# Tuning an antibody Fv against a metallo-beta-lactamase domain-containing protein

Our target is a metallo-beta-lactamase domain-containing protein from Phocaeicola vulgatus.

Target sequence: MHAILNTFKSGVGDCVFMRLIKDDATFSIMIDCGKYTPEINLFIKEKLHKHIDLLIVTHIDDDHINGVCEMLIAMPEITIGKIFYNCYQLLSGEGAF

Starting Fv, numbered sequentially along each chain: VH: QVQLQESGPGLVKPSETLSLTCTVSGFSVRGNLWSWIRQPPGKGLEWIGYIYNPDLQNFHSPLKSRVTISVDTSKNQFSLKLSSVTAADTAVYYCAKPPFVFARGRVNPASIMYWGQGTLVTVSS VL: DIQMTQSPSSLSASVGDRVTITCRASENIYDFLAWYQQKQGKAPKLLLYAADILADGVPSRFSGSGSGTDYTLTISSLQPEDFATYFCQHSYGNTRTFGQGTKLEIK

Backbone model:
Amino acid sequence: MHAILNTFKSGVGDCVFMRLIKDDATFSIMIDCGKYTPEINLFIKEKLHKHIDLLIVTHIDDDHINGVCEMLIAMPEITIGKIFYNCYQLLSGEGAF
Amino acid sequence: QVQLQESGPGLVKPSETLSLTCTVSGFSVRGNLWSWIRQPPGKGLEWIGYIYNPDLQNFHSPLKSRVTISVDTSKNQFSLKLSSVTAADTAVYYCAKPPFVFARGRVNPASIMYWGQGTLVTVSS
Amino acid sequence: DIQMTQSPSSLSASVGDRVTITCRASENIYDFLAWYQQKQGKAPKLLLYAADILADGVPSRFSGSGSGTDYTLTISSLQPEDFATYFCQHSYGNTRTFGQGTKLEIK
Repeated sequence: MHAILNTFKSGVGDCVFMRLIKDDATFSIMIDCGKYTPEINLFIKEKLHKHIDLLIVTHIDDDHINGVCEMLIAMPEITIGKIFYNCYQLLSGEGAF
Repeated sequence: QVQLQESGPGLVKPSETLSLTCTVSGFSVRGNLWSWIRQPPGKGLEWIGYIYNPDLQNFHSPLKSRVTISVDTSKNQFSLKLSSVTAADTAVYYCAKPPFVFARGRVNPASIMYWGQGTLVTVSS
Repeated sequence: DIQMTQSPSSLSASVGDRVTITCRASENIYDFLAWYQQKQGKAPKLLLYAADILADGVPSRFSGSGSGTDYTLTISSLQPEDFATYFCQHSYGNTRTFGQGTKLEIK
């Protein structure tokens, strides 16, 4: 098993992606995002195929959450396995935040 | 904790611009999604639109050409302008804060959870 | 915009009755469907979201079901305070649309 880490600079707060690869299986993780950019949009479409297995939002301030919110509004079709919100709340399949 | 209060003129002349402000307390307007909804007297609810930022906003298609929604972070307010009004635009106007909803693996800005009290705007000569 | 069609437009029922209201979307809304209750002269109140999740403080006699384009609100045993107008709303994608509303009246 190996991991690919992609960090996108935004000037406000980075967007961090991790892909855990074992054999033919990939598990995708997104951790915070300060700003959603065309580069990140393209990455999600082409490398993640509009799917994130685990979305982690560590803090609700702008430099951690703003790019996540922008992504969700800009790509309403994205699919997400689980959301770990504000380090304490796990959303599995449904809920409001 | 979150409080939303609509304000603005209650009477607007036909062909002029309806202008309303929503004052937000308990949350920052920056980094949150904000909506406007209206209800003509005795009729159903009509979503007008939402804004997150200038690059991420959407509107009800029949109203899109006449609607502007904007955010003023310095005053912690967001606003609605509806141009070229007619009597059909007479309604109670609500500002609102929709949450994000996670359902069946998707997340969308969704049902309104916090509403203002509403303000009646009458379009009349 | 996705069209939302509610039926019936109005309904008469007695306290204790089971009531069903339906909502149909013009295309798949992936369970992004909310139900609201509105009493005369008041702002709407959220009852359910995500098709079947009960909002905080809403009595368990309210329930939702459905998927795809067809959704249903059920009140299992009608109470006096349930006489109101009910609206569905979709929230999938870029736009939002309310149904026309269903007025629930005492028989």

Every structure, gain, loss and tie we discuss is a computational estimate, not a measurement.

## Candidate 1

We begin with heavy-chain L56Y + F100L, which is predicted to destabilize the complex severely. In the baseline, our starting design, L56 lies against target E70, I73 and A74, while F100 in CDR-H3 meets hydrophobic target residues C69, L72, I73 and F97. The mutant cannot be placed reliably; perhaps leucine covers that patch too poorly.

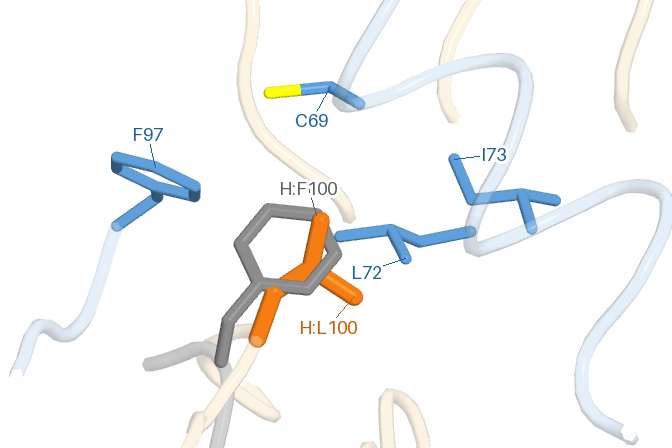
Heavy-chain F100L, old side chain gray and new orange, with target C69, L72, I73 and F97 in blue. The close-ups each come from a single predicted structure, whose polar contacts are dashed; the discussion ignores those that don't recur across predictions.

## Candidate 2

With heavy-chain F102Y + light-chain I53N, predicted affinity rises, and this becomes the baseline. Tyrosine keeps phenylalanine's packing around target I80, I83 and L91, adding hydrogen bonds to the backbone of target I80, G81, K82 and G93. Light-chain N53 largely gives up isoleucine's contact with target E94. The hydroxyl is a plausible contributor, though the mutations arrive together.

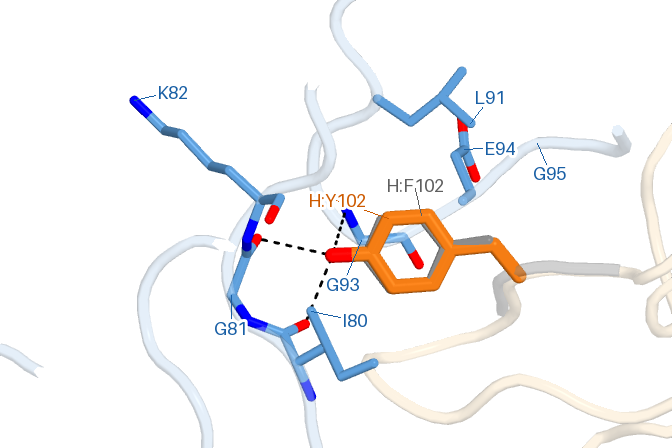
Heavy-chain F102Y among target I80, G81, K82 and G93.

## Candidate 3

Heavy-chain V101Y + light-chain Y49H ranks far worse. The new tyrosine rests on target A96, while light-chain position 49 has no stable contact either way. But notice that heavy-chain Y102 loses hydrogen bonds to target K82 and G93, suggesting that bulk next door disturbs it.

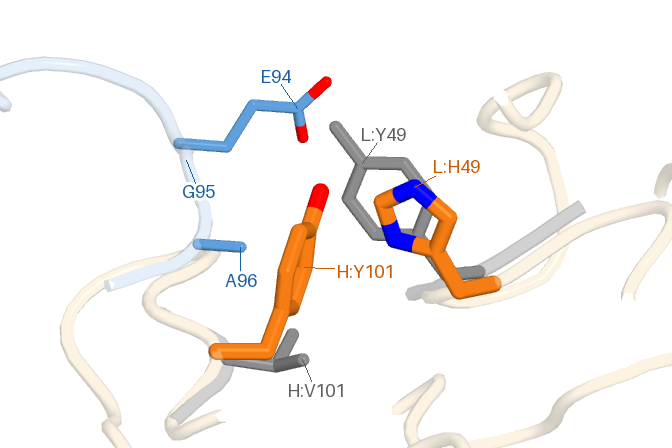
Heavy-chain V101Y + light-chain Y49H near target E94, G95 and A96.

## Candidate 4

Computed binding goes down sharply for heavy-chain Y102F + V107I. Position 102 loses its hydrogen bonds and retains only target I83. Valine 107 sits against target L72 and F97, yet isoleucine holds neither, so the longer branch may fit poorly.

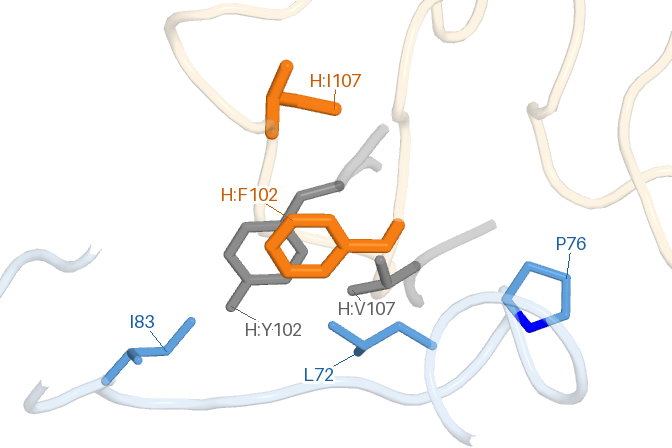
Heavy-chain Y102F + V107I with target L72, P76 and I83, the old binder overlaid on the new pose.

## Candidate 5

Next, heavy-chain L33V + Y102L is computed to be highly unfavorable. It shortens a CDR-H1 side chain touching target I73 and removes the ring lying against target I83 and L91. Lost packing is a reasonable guess, but we have no trustworthy pose to check.

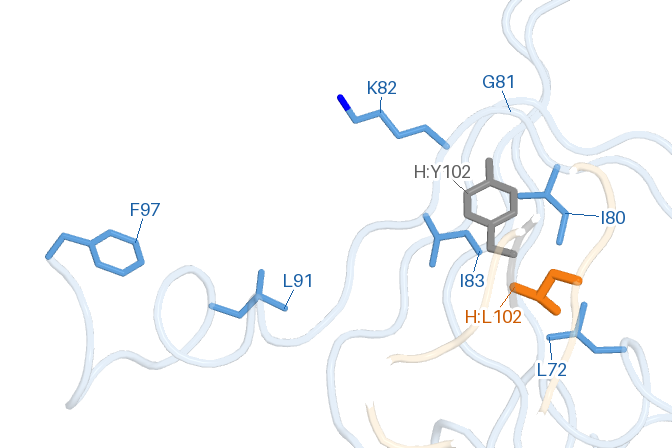
Heavy-chain Y102L amid target I80, I83 and L91.

## Candidate 6

Predicted affinity falls steeply with heavy-chain G31E + Y102N, and the binding geometry is uncertain. G31 grazes target D62, so glutamate could bring like charges together. Asparagine can form hydrogen bonds, but probably cannot replace tyrosine's broad packing surface.

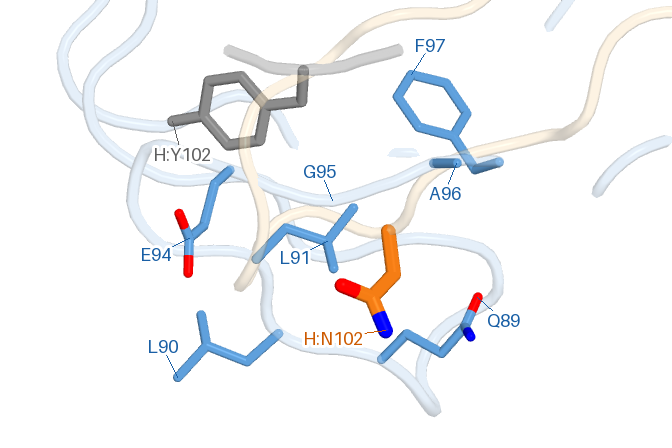
Heavy-chain Y102N overlaid on the earlier pose, near target L90, L91 and F97.

## Candidate 7

Heavy-chain Y52F + G105N ranks worse. F52 still lies along the target helix but, lacking a hydroxyl, loses the hydrogen bond to target N66. N105 bonds to target I80 and touches T79, without glycine's bond to target G93. The pose shifts: heavy-chain D55 gains a salt bridge to target K35, while heavy-chain F100 loses its backbone bond to target F97.

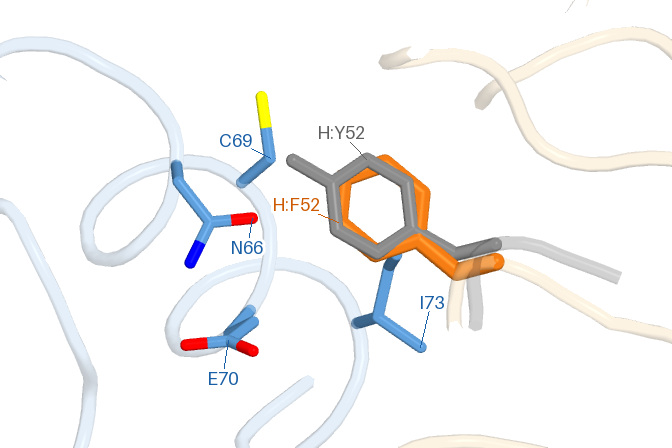
Heavy-chain Y52F beside target N66, C69, E70 and I73.

## Candidate 8

Now take heavy-chain R106K + N108G, predicted to destabilize the complex greatly. Arginine lies against target E77 and T79 and bonds to the E77 backbone; asparagine bonds to the backbone of target P76. Neither replacement keeps these contacts, which probably loosens CDR-H3 from this loop.

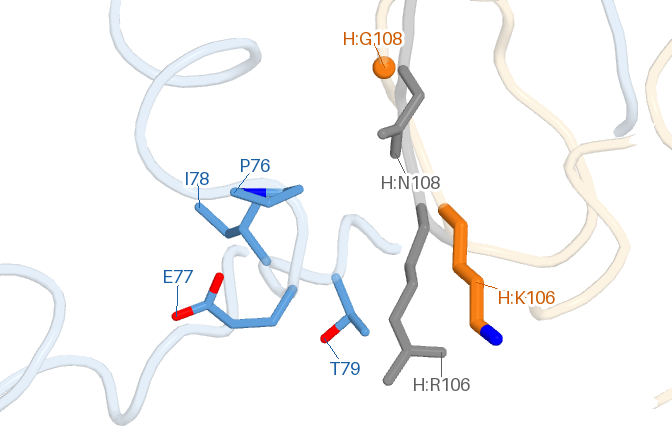
Heavy-chain R106K + N108G along target P76 through T79.

## Candidate 9

Heavy-chain Y102W + N108S leaves computed binding about level, and the baseline stays. Tryptophan gives up several hydrogen bonds but still covers target I83 and L91, while serine lets go of target P76. A larger aromatic surface may compensate for lost polar contacts.

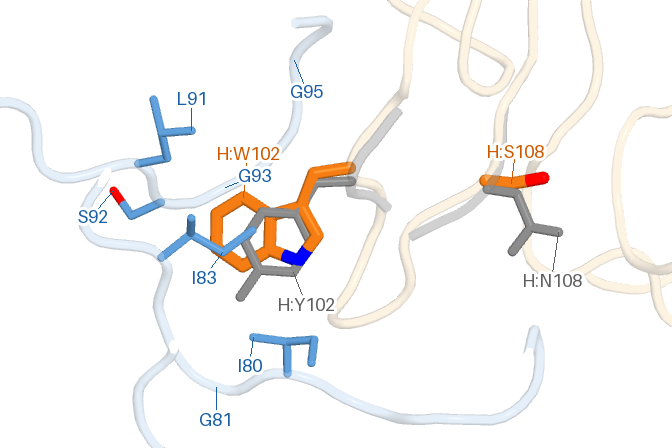
Heavy-chain Y102W + N108S with target I83, L91, S92 and G93.

## Candidate 10

For heavy-chain D55G + Y102F, predicted affinity falls a long way. Position 55 has no lasting target contact before or after. Phenylalanine retains much of the packing but loses hydrogen bonds to target I80, G81, K82 and G93. That points toward the missing hydroxyl, although glycine might also loosen CDR-H2.

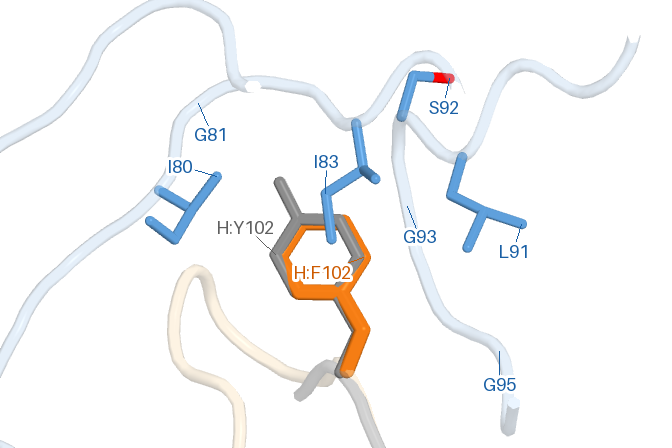
Heavy-chain Y102F near target I80, G81, I83 and G93.

## Candidate 11

Heavy-chain P99E + G105N is computed to be favorable, and both mutations carry forward. Position 99 only brushes target F97 either way. N105 keeps the backbone bond to target I80 but drops the one to G93, and heavy-chain Y102 loses its bonds to target K82 and G93. The contacts do not explain this gain.

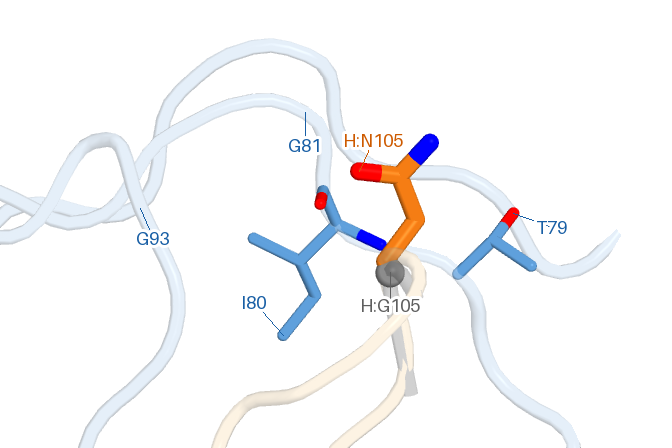
Heavy-chain G105N beside target T79, I80, G81 and G93.

## Candidate 12

Heavy-chain R106S + light-chain Y92V ranks much worse. Serine scarcely reaches target T79, where arginine rests, and valine loses tyrosine's faint contact with target P76 and E77. Heavy-chain N108 also loses its bond to target P76. Smaller side chains may leave this edge unsupported.

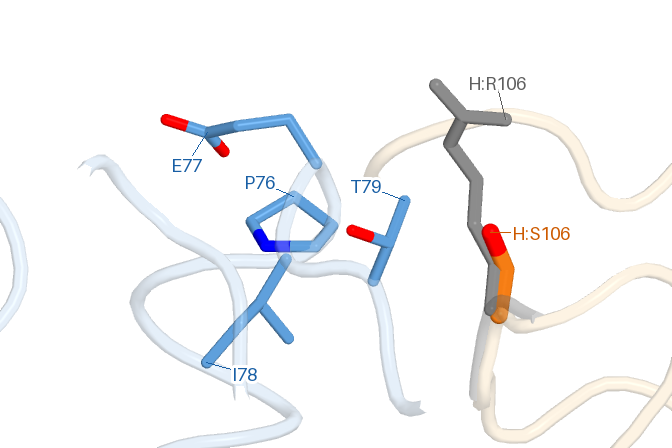
Heavy-chain R106S facing target P76 through T79.

## Candidate 13

Predicted affinity hardly moves with light-chain Y49R + N94D, so neither is kept. Arginine contacts target A96 more closely than the framework tyrosine does, and position 94 stays marginal near target P76. These peripheral sites appear to tolerate charge.

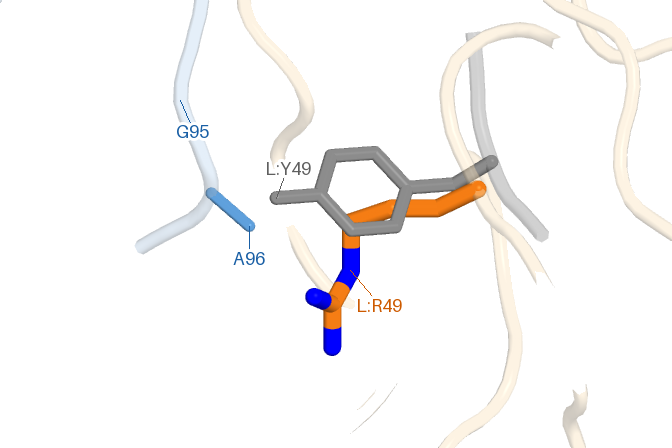
Light-chain Y49R beside target G95 and A96.

## Candidate 14

Computed binding goes down with heavy-chain N53L + Y102F. Leucine trades a hydrogen bond to target E70 for simple packing, and phenylalanine loses the bonds to target I80 and G81. Packing elsewhere on target I73 and A74 also thins. Both sites face polar partners, which plausibly suit the original side chains better.

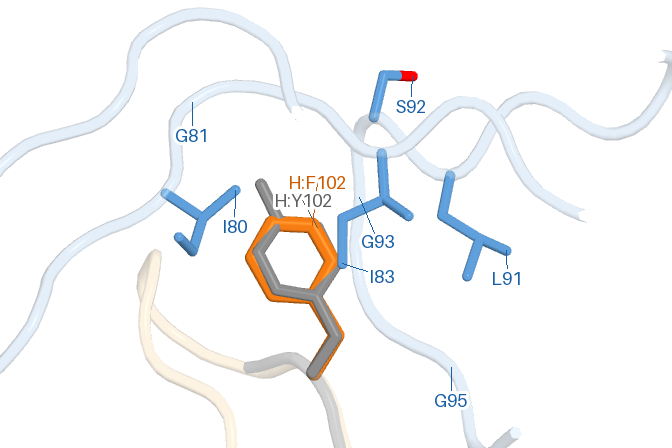
Heavy-chain Y102F among target I80, G81, I83 and L91.

## Candidate 15

Heavy-chain R104F + R106H is computed to be unfavorable. Position 104 only skims target E94 either way, and histidine keeps target T79 while adding E77. Elsewhere, heavy-chain Y50 loses target I73. Removing positive charges near target glutamates might outweigh the added contact.

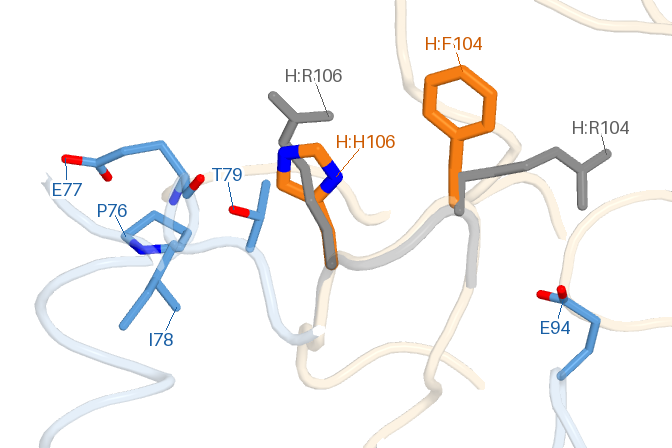
Heavy-chain R104F + R106H with target E77, T79 and E94.

## Candidate 16

With heavy-chain G31R + F100D, predicted affinity falls drastically, and no dependable pose emerges. G31 has no stable contact in this baseline, whereas F100 covers target C69, L72, I73 and F97. Burying a carboxylate on that hydrophobic patch is probably costly.

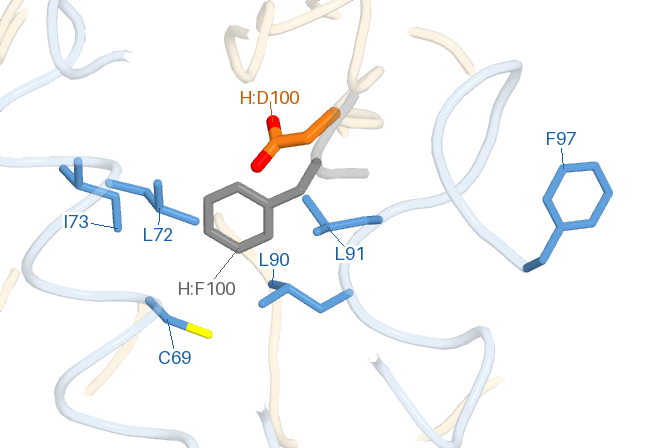
Heavy-chain F100D against target C69, L72, I73 and F97.

## Candidate 17

Heavy-chain R104G + N105G ranks about even, leaving the baseline in place. Position 104 stays at the fringe, and glycine 105 preserves the bond to target I80. That bond joins two backbones, which may explain why the side chain is dispensable.

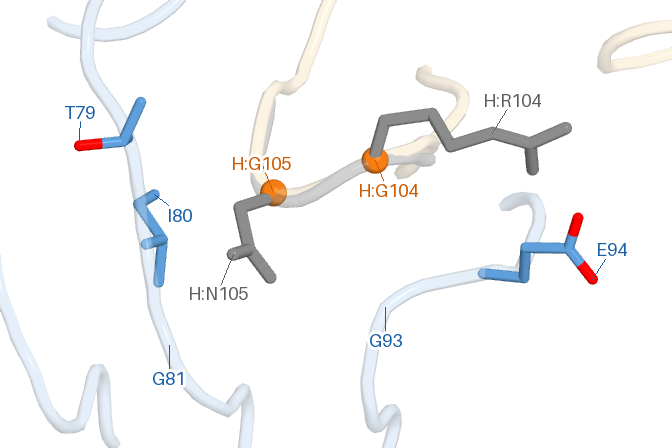
Heavy-chain R104G + N105G near target I80, G93 and E94.

## Candidate 18

Heavy-chain L56Y + light-chain N94T is predicted to stabilize the complex and becomes the baseline. Tyrosine covers target E70, I73 and A74 as leucine does, perhaps more fully, while threonine makes no persistent contact. Heavy-chain Y102 gains a backbone bond to target E94, and heavy-chain L33 loses target I73. We cannot divide the credit, but seeing L56Y accommodated makes F100L the likelier problem in candidate 1.

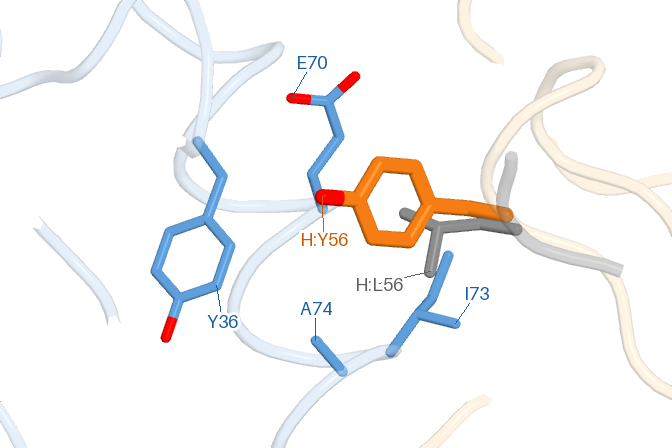
Heavy-chain L56Y beside target Y36, E70, I73 and A74.

## The resulting design and its lessons

Candidate 18 is our best overall, ranking far better than the start, with a confidently predicted interface. It carries heavy-chain L56Y + P99E + F102Y + G105N and light-chain I53N + N94T.

Final sequence: VH: QVQLQESGPGLVKPSETLSLTCTVSGFSVRGNLWSWIRQPPGKGLEWIGYIYNPDYQNFHSPLKSRVTISVDTSKNQFSLKLSSVTAADTAVYYCAKPEFVYARNRVNPASIMYWGQGTLVTVSS VL: DIQMTQSPSSLSASVGDRVTITCRASENIYDFLAWYQQKQGKAPKLLLYAADNLADGVPSRFSGSGSGTDYTLTISSLQPEDFATYFCQHSYGTTRTFGQGTKLEIK

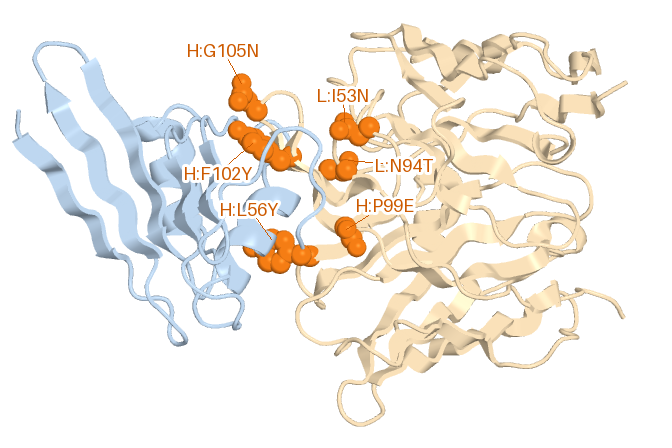
The final complex, target pale blue and binder pale orange, with mutated side chains as orange spheres.

So what does this target want? The predictions favor aromatic anchors in CDR-H3. Heavy-chain F100 covers target C69, L72, I73 and F97. Heavy-chain Y102 combines packing on target I83 and L91 with hydrogen bonds to the backbone of target I80 and G81; tryptophan appears tolerable there.

Along the target helix, they favor heavy-chain tyrosines at 52 and 56, with heavy-chain Y52 and N53 hydrogen bonding to target N66 and E70. Against target P76 through I80, they favor arginine at heavy-chain 106 and a backbone bond from heavy-chain 105, with compact heavy-chain V107 resting on nearby target L72.

As for what to avoid in the heavy chain, predictions go against leucine or aspartate at 100, phenylalanine or nonaromatic residues at 102, extra bulk at 101 or 107, and replacing R106. Because every candidate pairs mutations, each single-position preference remains an inference.